Side-chain swaps in a minibinder against a Fructobacillus DUF722 protein

The starting design is a 63-residue minibinder that lays two helices and a loop against a DUF722 domain-containing protein from Fructobacillus. Every structure and outcome here is computed, and none is measured.

Starting binder: SREERRKESIERIAERYKRELLKLLREGDMEALIDFLAFLASSGFAKHPDAYKRMLKEAIEEA

Target: MADEIDRYFKACISGKIDALIKCRIKKLEEDTGSADENYGGGRVQNVNVAKNGIENRIIKKTDDWNIAQWNKDKWNVEQFMLTLTQHERQLILMRYRRKPYSWDKVAKELYKSKRQCYNDLKRIKQEFSEGAYWDPSFLWKTL

Predicted structure:
Amino acid sequence: MADEIDRYFKACISGKIDALIKCRIKKLEEDTGSADENYGGGRVQNVNVAKNGIENRIIKKTDDWNIAQWNKDKWNVEQFMLTLTQHERQLILMRYRRKPYSWDKVAKELYKSKRQCYNDLKRIKQEFSEGAYWDPSFLWKTL
Amino acid sequence: SREERRKESIERIAERYKRELLKLLREGDMEALIDFLAFLASSGFAKHPDAYKRMLKEAIEEA
Repeated sequence: MADEIDRYFKACISGKIDALIKCRIKKLEEDTGSADENYGGGRVQNVNVAKNGIENRIIKKTDDWNIAQWNKDKWNVEQFMLTLTQHERQLILMRYRRKPYSWDKVAKELYKSKRQCYNDLKRIKQEFSEGAYWDPSFLWKTL
Repeated sequence: SREERRKESIERIAERYKRELLKLLREGDMEALIDFLAFLASSGFAKHPDAYKRMLKEAIEEA
């Protein structure tokens, strides 16, 4: 079982959260558009009603609690990664991509032993745990 | 010891955050600076107020 920080980094870095956001946006647009399109036929859909329907889709998307939380998770990881060295950033990206690189490949790319790379990741995870924000309980609710 | 590693981790975090803050201040990227300050304010590092204040003071002085 991966620890909670591994799951958080994986979700934020591998593209999982991006996919969740895209799916949620599409669902919100379809629900709003479908309701507007089917209601009362074309005559009932005047300019103000159609305009409000479009604005409701935009407002609903920007105010959606799930999208806001997923963007905050991505933003937290992104801000933390700005503080990492290039080698540290490469290590994180290699280990938390959709198909993670093996430790052998990581060690080769970074010109370090596997043990050094593993210890570097462990240190970075401890620093994230102490110095950044993360809420693993939210990921459990959506995964 | 685990206590020593935790204290060292907090010190390294403070140095990382100071370095990034100095970079943003010197570059004049105000939007990125505001974003990073918002990140710091909501972060777990804010639970260490003495280290946090020292980091901010040092970054402001050195910029």

On the binder's first helix, R6, R12 and R16 reach target glutamates, while Y17 and E20 lie against target T83. From the second helix, F39 nestles among target W75, N76, Q79, F80 and A132, and the following loop runs past target G131 and A132. Each mutant is made from the template, the best design so far, and compared with it. Swaps are always in the binder, and residues numbered above 63 are the target's.

1. How does G44L rate for binding, given that this loop glycine shares a backbone hydrogen bond with target A132? Highly beneficial, the prediction says, and the mutant becomes the template. L44 loses that bond and only grazes target G131, and F45 leaves G131. However, Y17 now meets target F80, D35 meets target W75, and K47 bonds to the backbone of target S129. Since leucine itself touches so little, the gain may come from replacing a flexible glycine and reseating the loop.

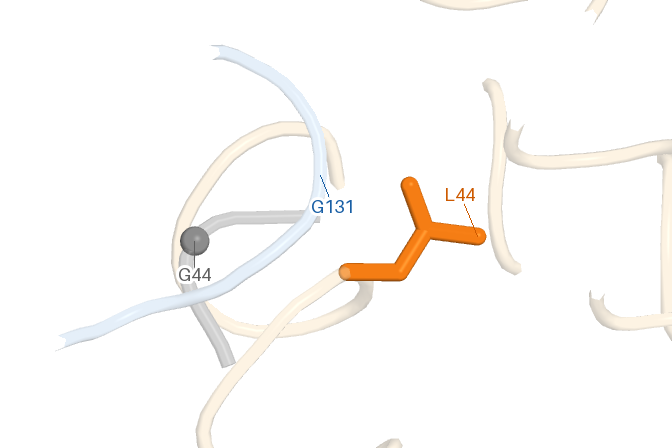
G44L near target G131, with the old binder laid onto the new pose, the old residue gray, the new one orange and the target's residues blue. Throughout, dashed lines are the polar contacts of just the one model drawn; a bond that most other predictions lack is treated as absent in the text.

2. Would I regret ordering S43D, which changes a loop serine resting on target A132? Probably, as predicted binding gets far worse. No reliable pose emerges, so there are no new contacts to read. A plausible cause is that aspartate brings bulk and an unpaired charge into a close fit.

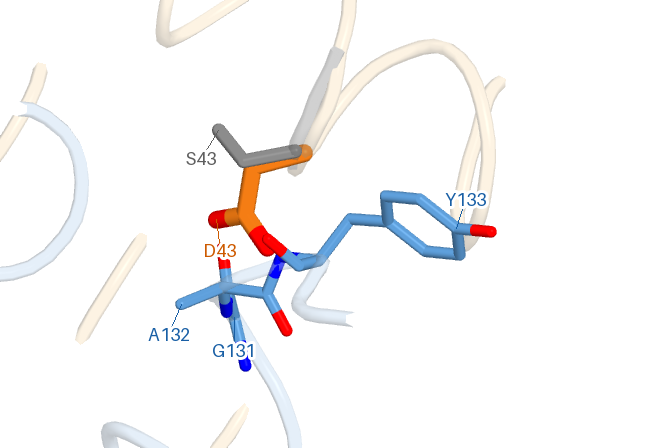
S43D laid onto the earlier pose, beside target G131, A132 and Y133.

3. Before I order R12E, at a first-helix arginine salt-bridged to target E127, does it hurt binding? Yes, binding is expected to suffer badly. The mutant cannot be placed on the target with confidence, probably because reversing the charge turns attraction to E127 into repulsion.

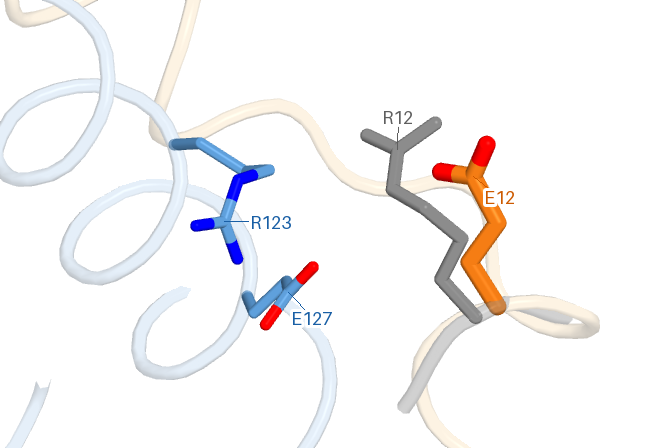
R12E laid onto the earlier pose, with target R123 and E127.

4. What rating does E20H earn, where the first-helix glutamate lies against target L82 and T83? It is predicted to be beneficial, and it joins the template. H20 keeps both contacts and adds a hydrogen bond to the L82 backbone, which may explain the gain. Other contacts shift too: H48 gains a hydrogen bond to target E130, for example, while R16 loses one to the backbone of target T83.

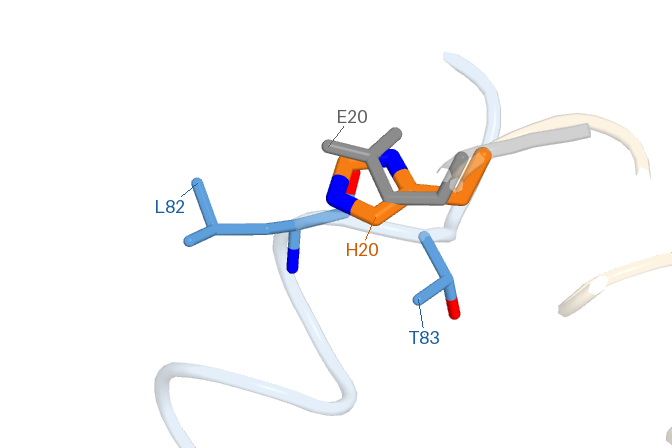
E20H beside target L82 and T83.

5. Is R6Y+F36S+K47N+H48N an order I'd regret? In the template, R6 pairs with target E130 and F36 leans on target T83. In the loop, K47 bonds to the backbone of target S129 and A132, and H48 bonds to E130. Regret is likely, since computed binding falls sharply and no dependable pose remains. Disturbing several polar links and an aromatic contact together may be too much, but no single swap can be blamed.

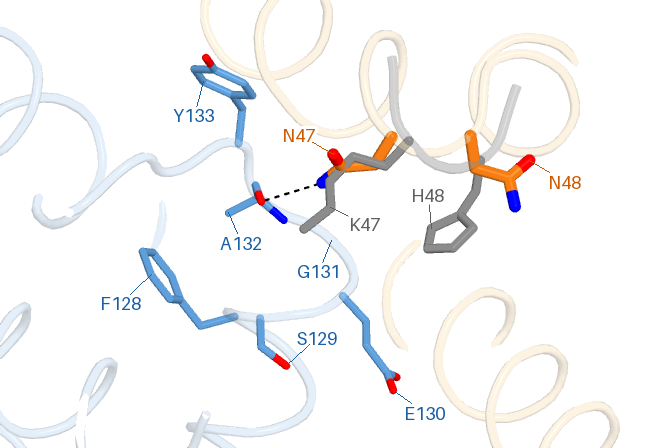
K47N and H48N beside the target stretch from F128 to Y133.

6. Before H48R goes on the order sheet, does replacing this loop histidine, hydrogen-bonded to both backbone and side chain of target E130, hurt? Yes, modelled binding suffers. R48 makes a salt bridge to E130 instead, K47 stops resting on that glutamate, and F39 reaches target A132. An added charge pair apparently does not repay the lost hydrogen bonds.

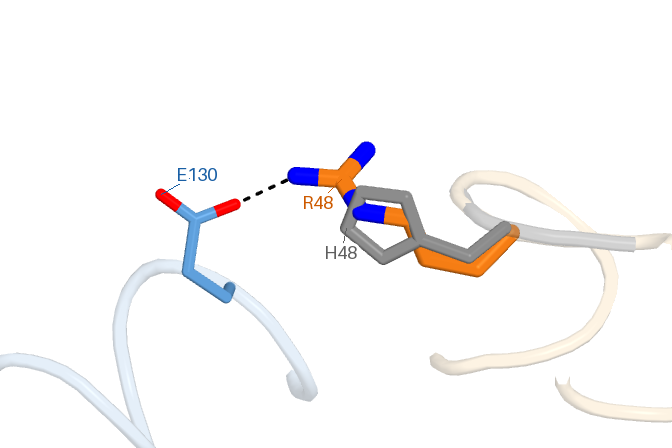
H48R with target E130.

7. How should S43A be rated, with the serine sitting against target A132? Neutral, by the prediction, so the template keeps serine. Alanine holds the same contact, while F39 gains A132 and K47 loses its packing against target E130. Read alongside S43D, this suggests that the position suits a small, uncharged residue and can do without the hydroxyl.

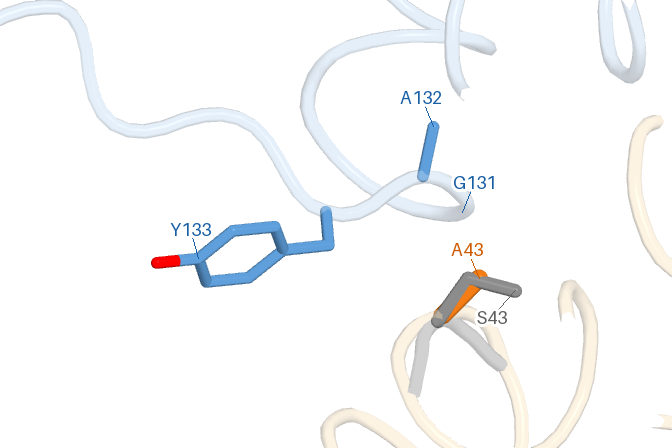
S43A beside target G131, A132 and Y133.

8. Would I be sorry to order A38S, at a second-helix alanine touching target W75? Not really, as expected binding is about unchanged, though the swap is not kept. Serine only brushes W75, which suggests that the alanine's contact contributes little.

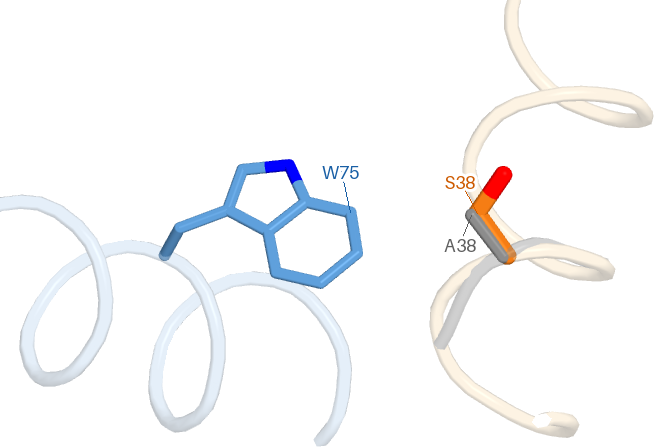
A38S next to target W75.

9. Before I order R6V+R16Q+F39L+K47A, does it cost binding? R6 pairs with target E130, R16 with target E88 and E127, F39 fills the site around target W75 and F80, and K47 bonds to the target backbone. Yes, the predicted cost is large, and the mutant has no trustworthy placement. Removing three positive charges and an aromatic ring could explain it, although their shares cannot be separated.

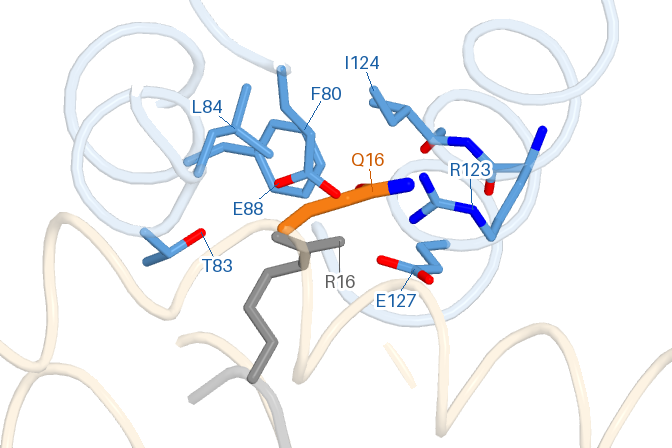
R16Q laid onto the earlier pose, among target residues including T83, E88 and E127.

10. How does F39D rate, when the second-helix phenylalanine contacts target W75, N76, Q79 and F80? Very harmful, according to the prediction. D39 touches and hydrogen-bonds to target W75 and Y133, but gives up N76, Q79 and F80. The likely lesson is that polar bonds from a short, charged side chain cannot replace a ring filling a partly aromatic site.

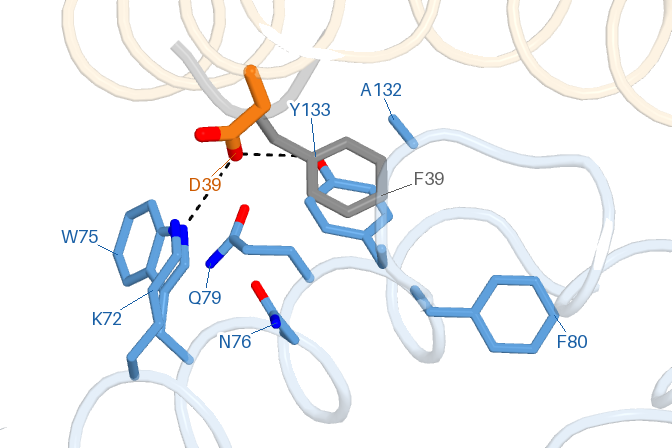
F39D among target residues including W75, N76, Q79, F80 and Y133.

11. Is D35R something I'd regret, given that this second-helix aspartate only skims target W75 and Q79? Not really, because computed binding stays about level, and the template stands. Arginine skims the same two residues. With opposite charges faring alike, the position is probably peripheral.

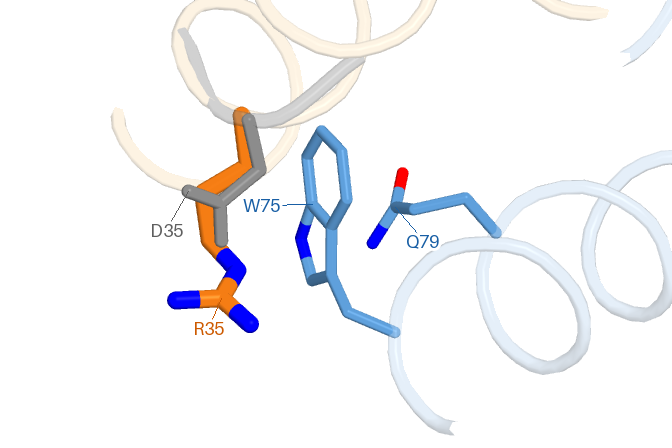
D35R near target W75 and Q79.

12. Before I add I10R to the order, does changing this first-helix isoleucine, which lies against target E130, do harm? Yes, predicted binding weakens. R10 keeps the contact and adds a salt bridge, but K47 loses its packing against E130, H48 its bond to the E130 backbone, and R12 its packing against target E127. The arginine may crowd a glutamate that already has several partners.

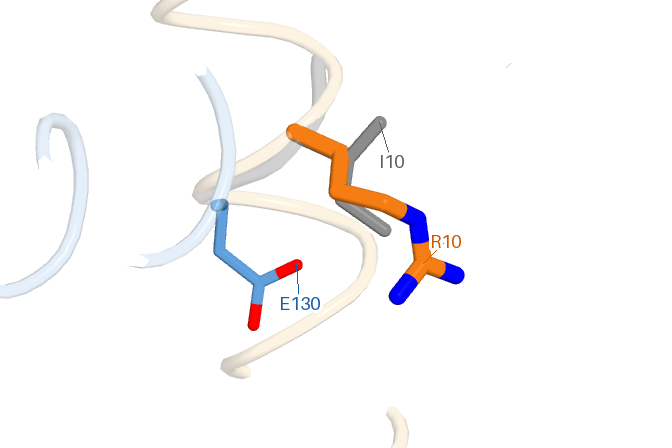
I10R with target E130.

13. What is the rating for R5E+S9T+I13N+L44N? On the first helix, R5 has no lasting target contact, S9 lightly meets target Q126, E127 and E130, and I13 rests on target F80, E127 and G131. In the loop, L44 grazes G131. The set is predicted to be beneficial, and all four swaps enter the template. E5 still has no lasting contact, T9 settles against the three residues serine only brushed, and N13 bonds to the E127 backbone. N44 lies against E130 and bonds to the backbone of target S129 and A132. Meanwhile R16 trades its salt bridge with target E88 for contact with F80 and a hydrogen bond to target T83. The added backbone bonds plausibly help, but no swap can be credited alone.

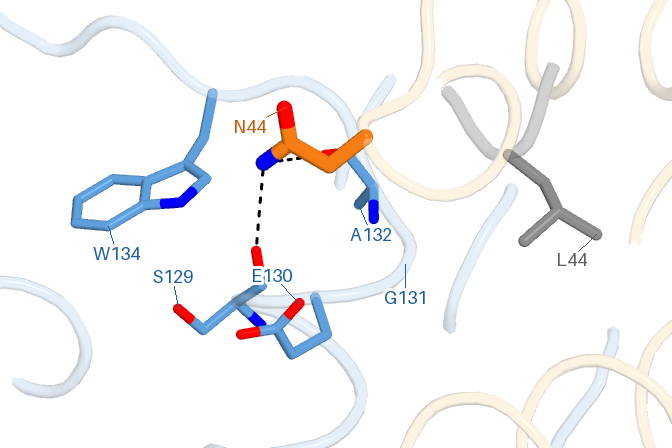
L44N with target S129 to A132 and W134, the old binder laid onto the new pose.

14. Would I regret R16E+R19M+F39Y+S43A? R16 bonds to target T83 and E127, nearby R19 hardly reaches T83, F39 sits by target W75 and F80, and S43 touches target A132. Probably, for modelled binding is far worse, with no convincing pose. S43A alone is neutral on an earlier template, so suspicion falls on the others, perhaps an acid facing E127 or an extra hydroxyl in the phenylalanine's site.

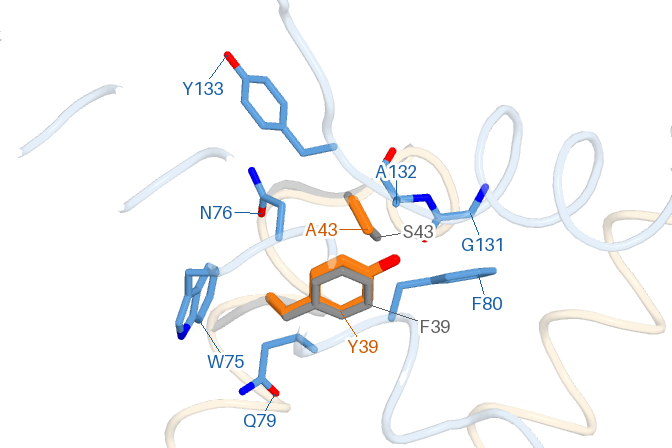
F39Y and S43A laid onto the earlier pose, near target residues including W75, F80 and A132.

15. Before N13R+R16I+Y17F+N44G is ordered, does it hurt? N13, Y17 and N44 hydrogen-bond to the target backbone between E127 and A132, and R16 forms a salt bridge with target E127. Yes, binding is predicted to drop steeply, and the pose becomes uncertain. Each swap replaces a polar group in use, and glycine may loosen the loop again, so several causes are possible.

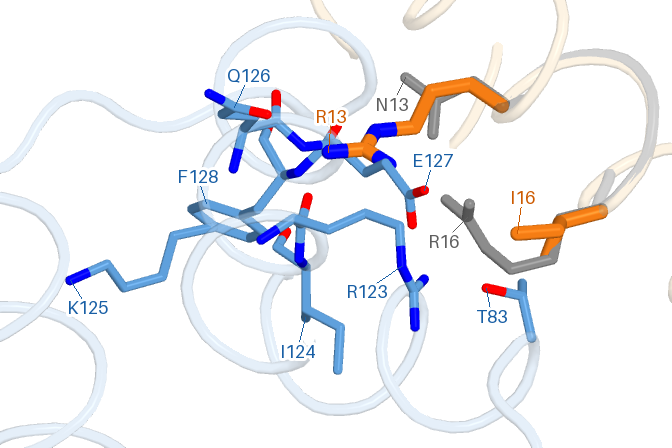
R16I and N13R laid onto the earlier pose, with target T83 and R123 to F128.

16. How does N44S rate, with the asparagine touching target E130 and bonded to the backbone of target S129 and A132? Neutral in the prediction, so asparagine stays. Serine retains the E130 contact and the bonds to A132 but loses the one to S129, which therefore seems dispensable.

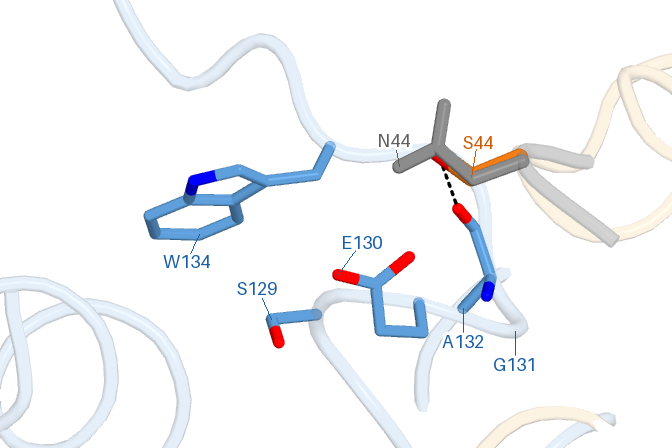
N44S beside target S129 to A132 and W134.

17. Might I regret F45S, where the loop phenylalanine covers target G131 and shares a backbone hydrogen bond with target E130? Probably, as expected binding gets worse. S45 makes no lasting contact, and N44 loses its backbone-to-backbone bond with target A132, although H48 gains a bond to E130. The ring may hold the loop where its backbone can pair with the target's.

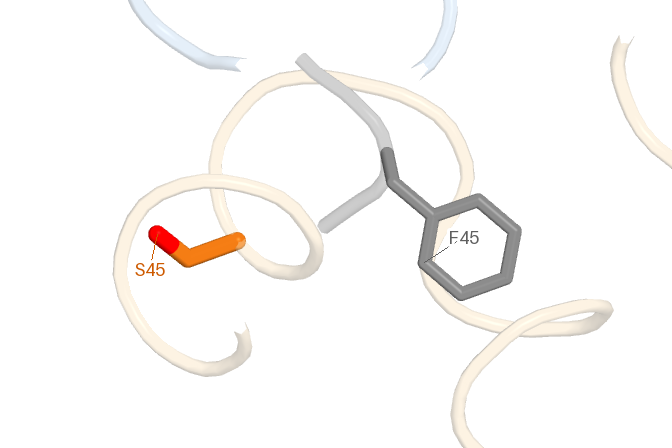
F45S, with the old binder laid onto the new pose and no target residue near enough to draw.

18. Before I put R12W+R16N+Y17Q+H20L on the sheet, does binding suffer? Along the first helix, R12 and R16 pair with target E127, while Y17 and H20 bond to the backbone of target G131 and L82, respectively. Yes, predicted binding suffers greatly, and no credible pose is found. Losing both arginines at E127 is a reasonable suspect, though the four swaps cannot be disentangled.

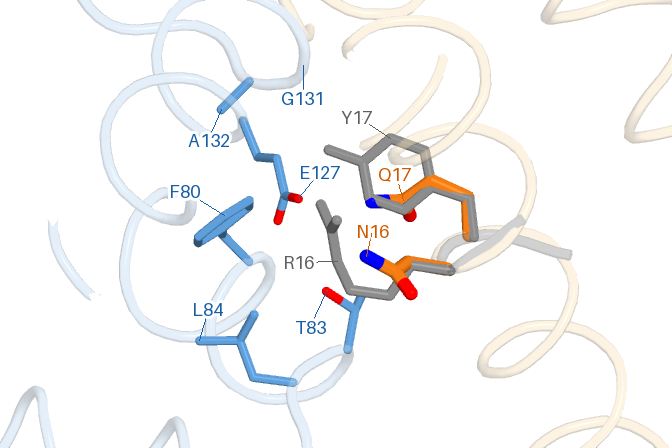
R16N and Y17Q laid onto the earlier pose, near target residues including F80, T83, E127 and G131.

The best design is mutant 13, which differs from the start by R5E+S9T+I13N+E20H+G44N. It is predicted to bind far better than the start, with a confidently modelled interface.

Its sequence: SREEERKETIERNAERYKRHLLKLLREGDMEALIDFLAFLASSNFAKHPDAYKRMLKEAIEEA

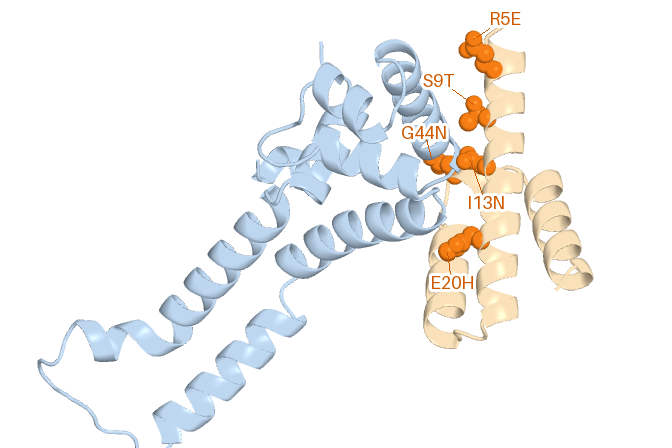
The whole final complex, with the target pale blue, the binder pale orange and the side chains that differ from the start as orange spheres.

What does this target want from a binder? On the first helix, the predictions favor positive charge facing target E127, supplied by R12 and R16. The evidence is direct for R12, whereas R16 changes only in groups, all of which fare far worse. They also favor histidine over glutamate at binder position 20, where it bonds to the backbone of target L82. T9, N13 and Y17 supply packing or backbone bonds, although their separate worth is untested.

On the second helix and loop, the predictions favor phenylalanine at binder position 39, against target W75 and F80, and at 45, over target G131. Binder position 43 suits a small, uncharged residue. At 44, leucine far outdoes glycine, and asparagine and serine, which both bond to the target backbone, serve about equally. Binder positions 35 and 38 tolerate the swaps tried.

The predictions argue against acids at binder positions 12, 39 and 43, glycine at 44 and serine at 45. They also disfavor arginine at binder positions 10 and 48, where a new salt bridge to target E130 comes with lost contacts and weaker predicted binding.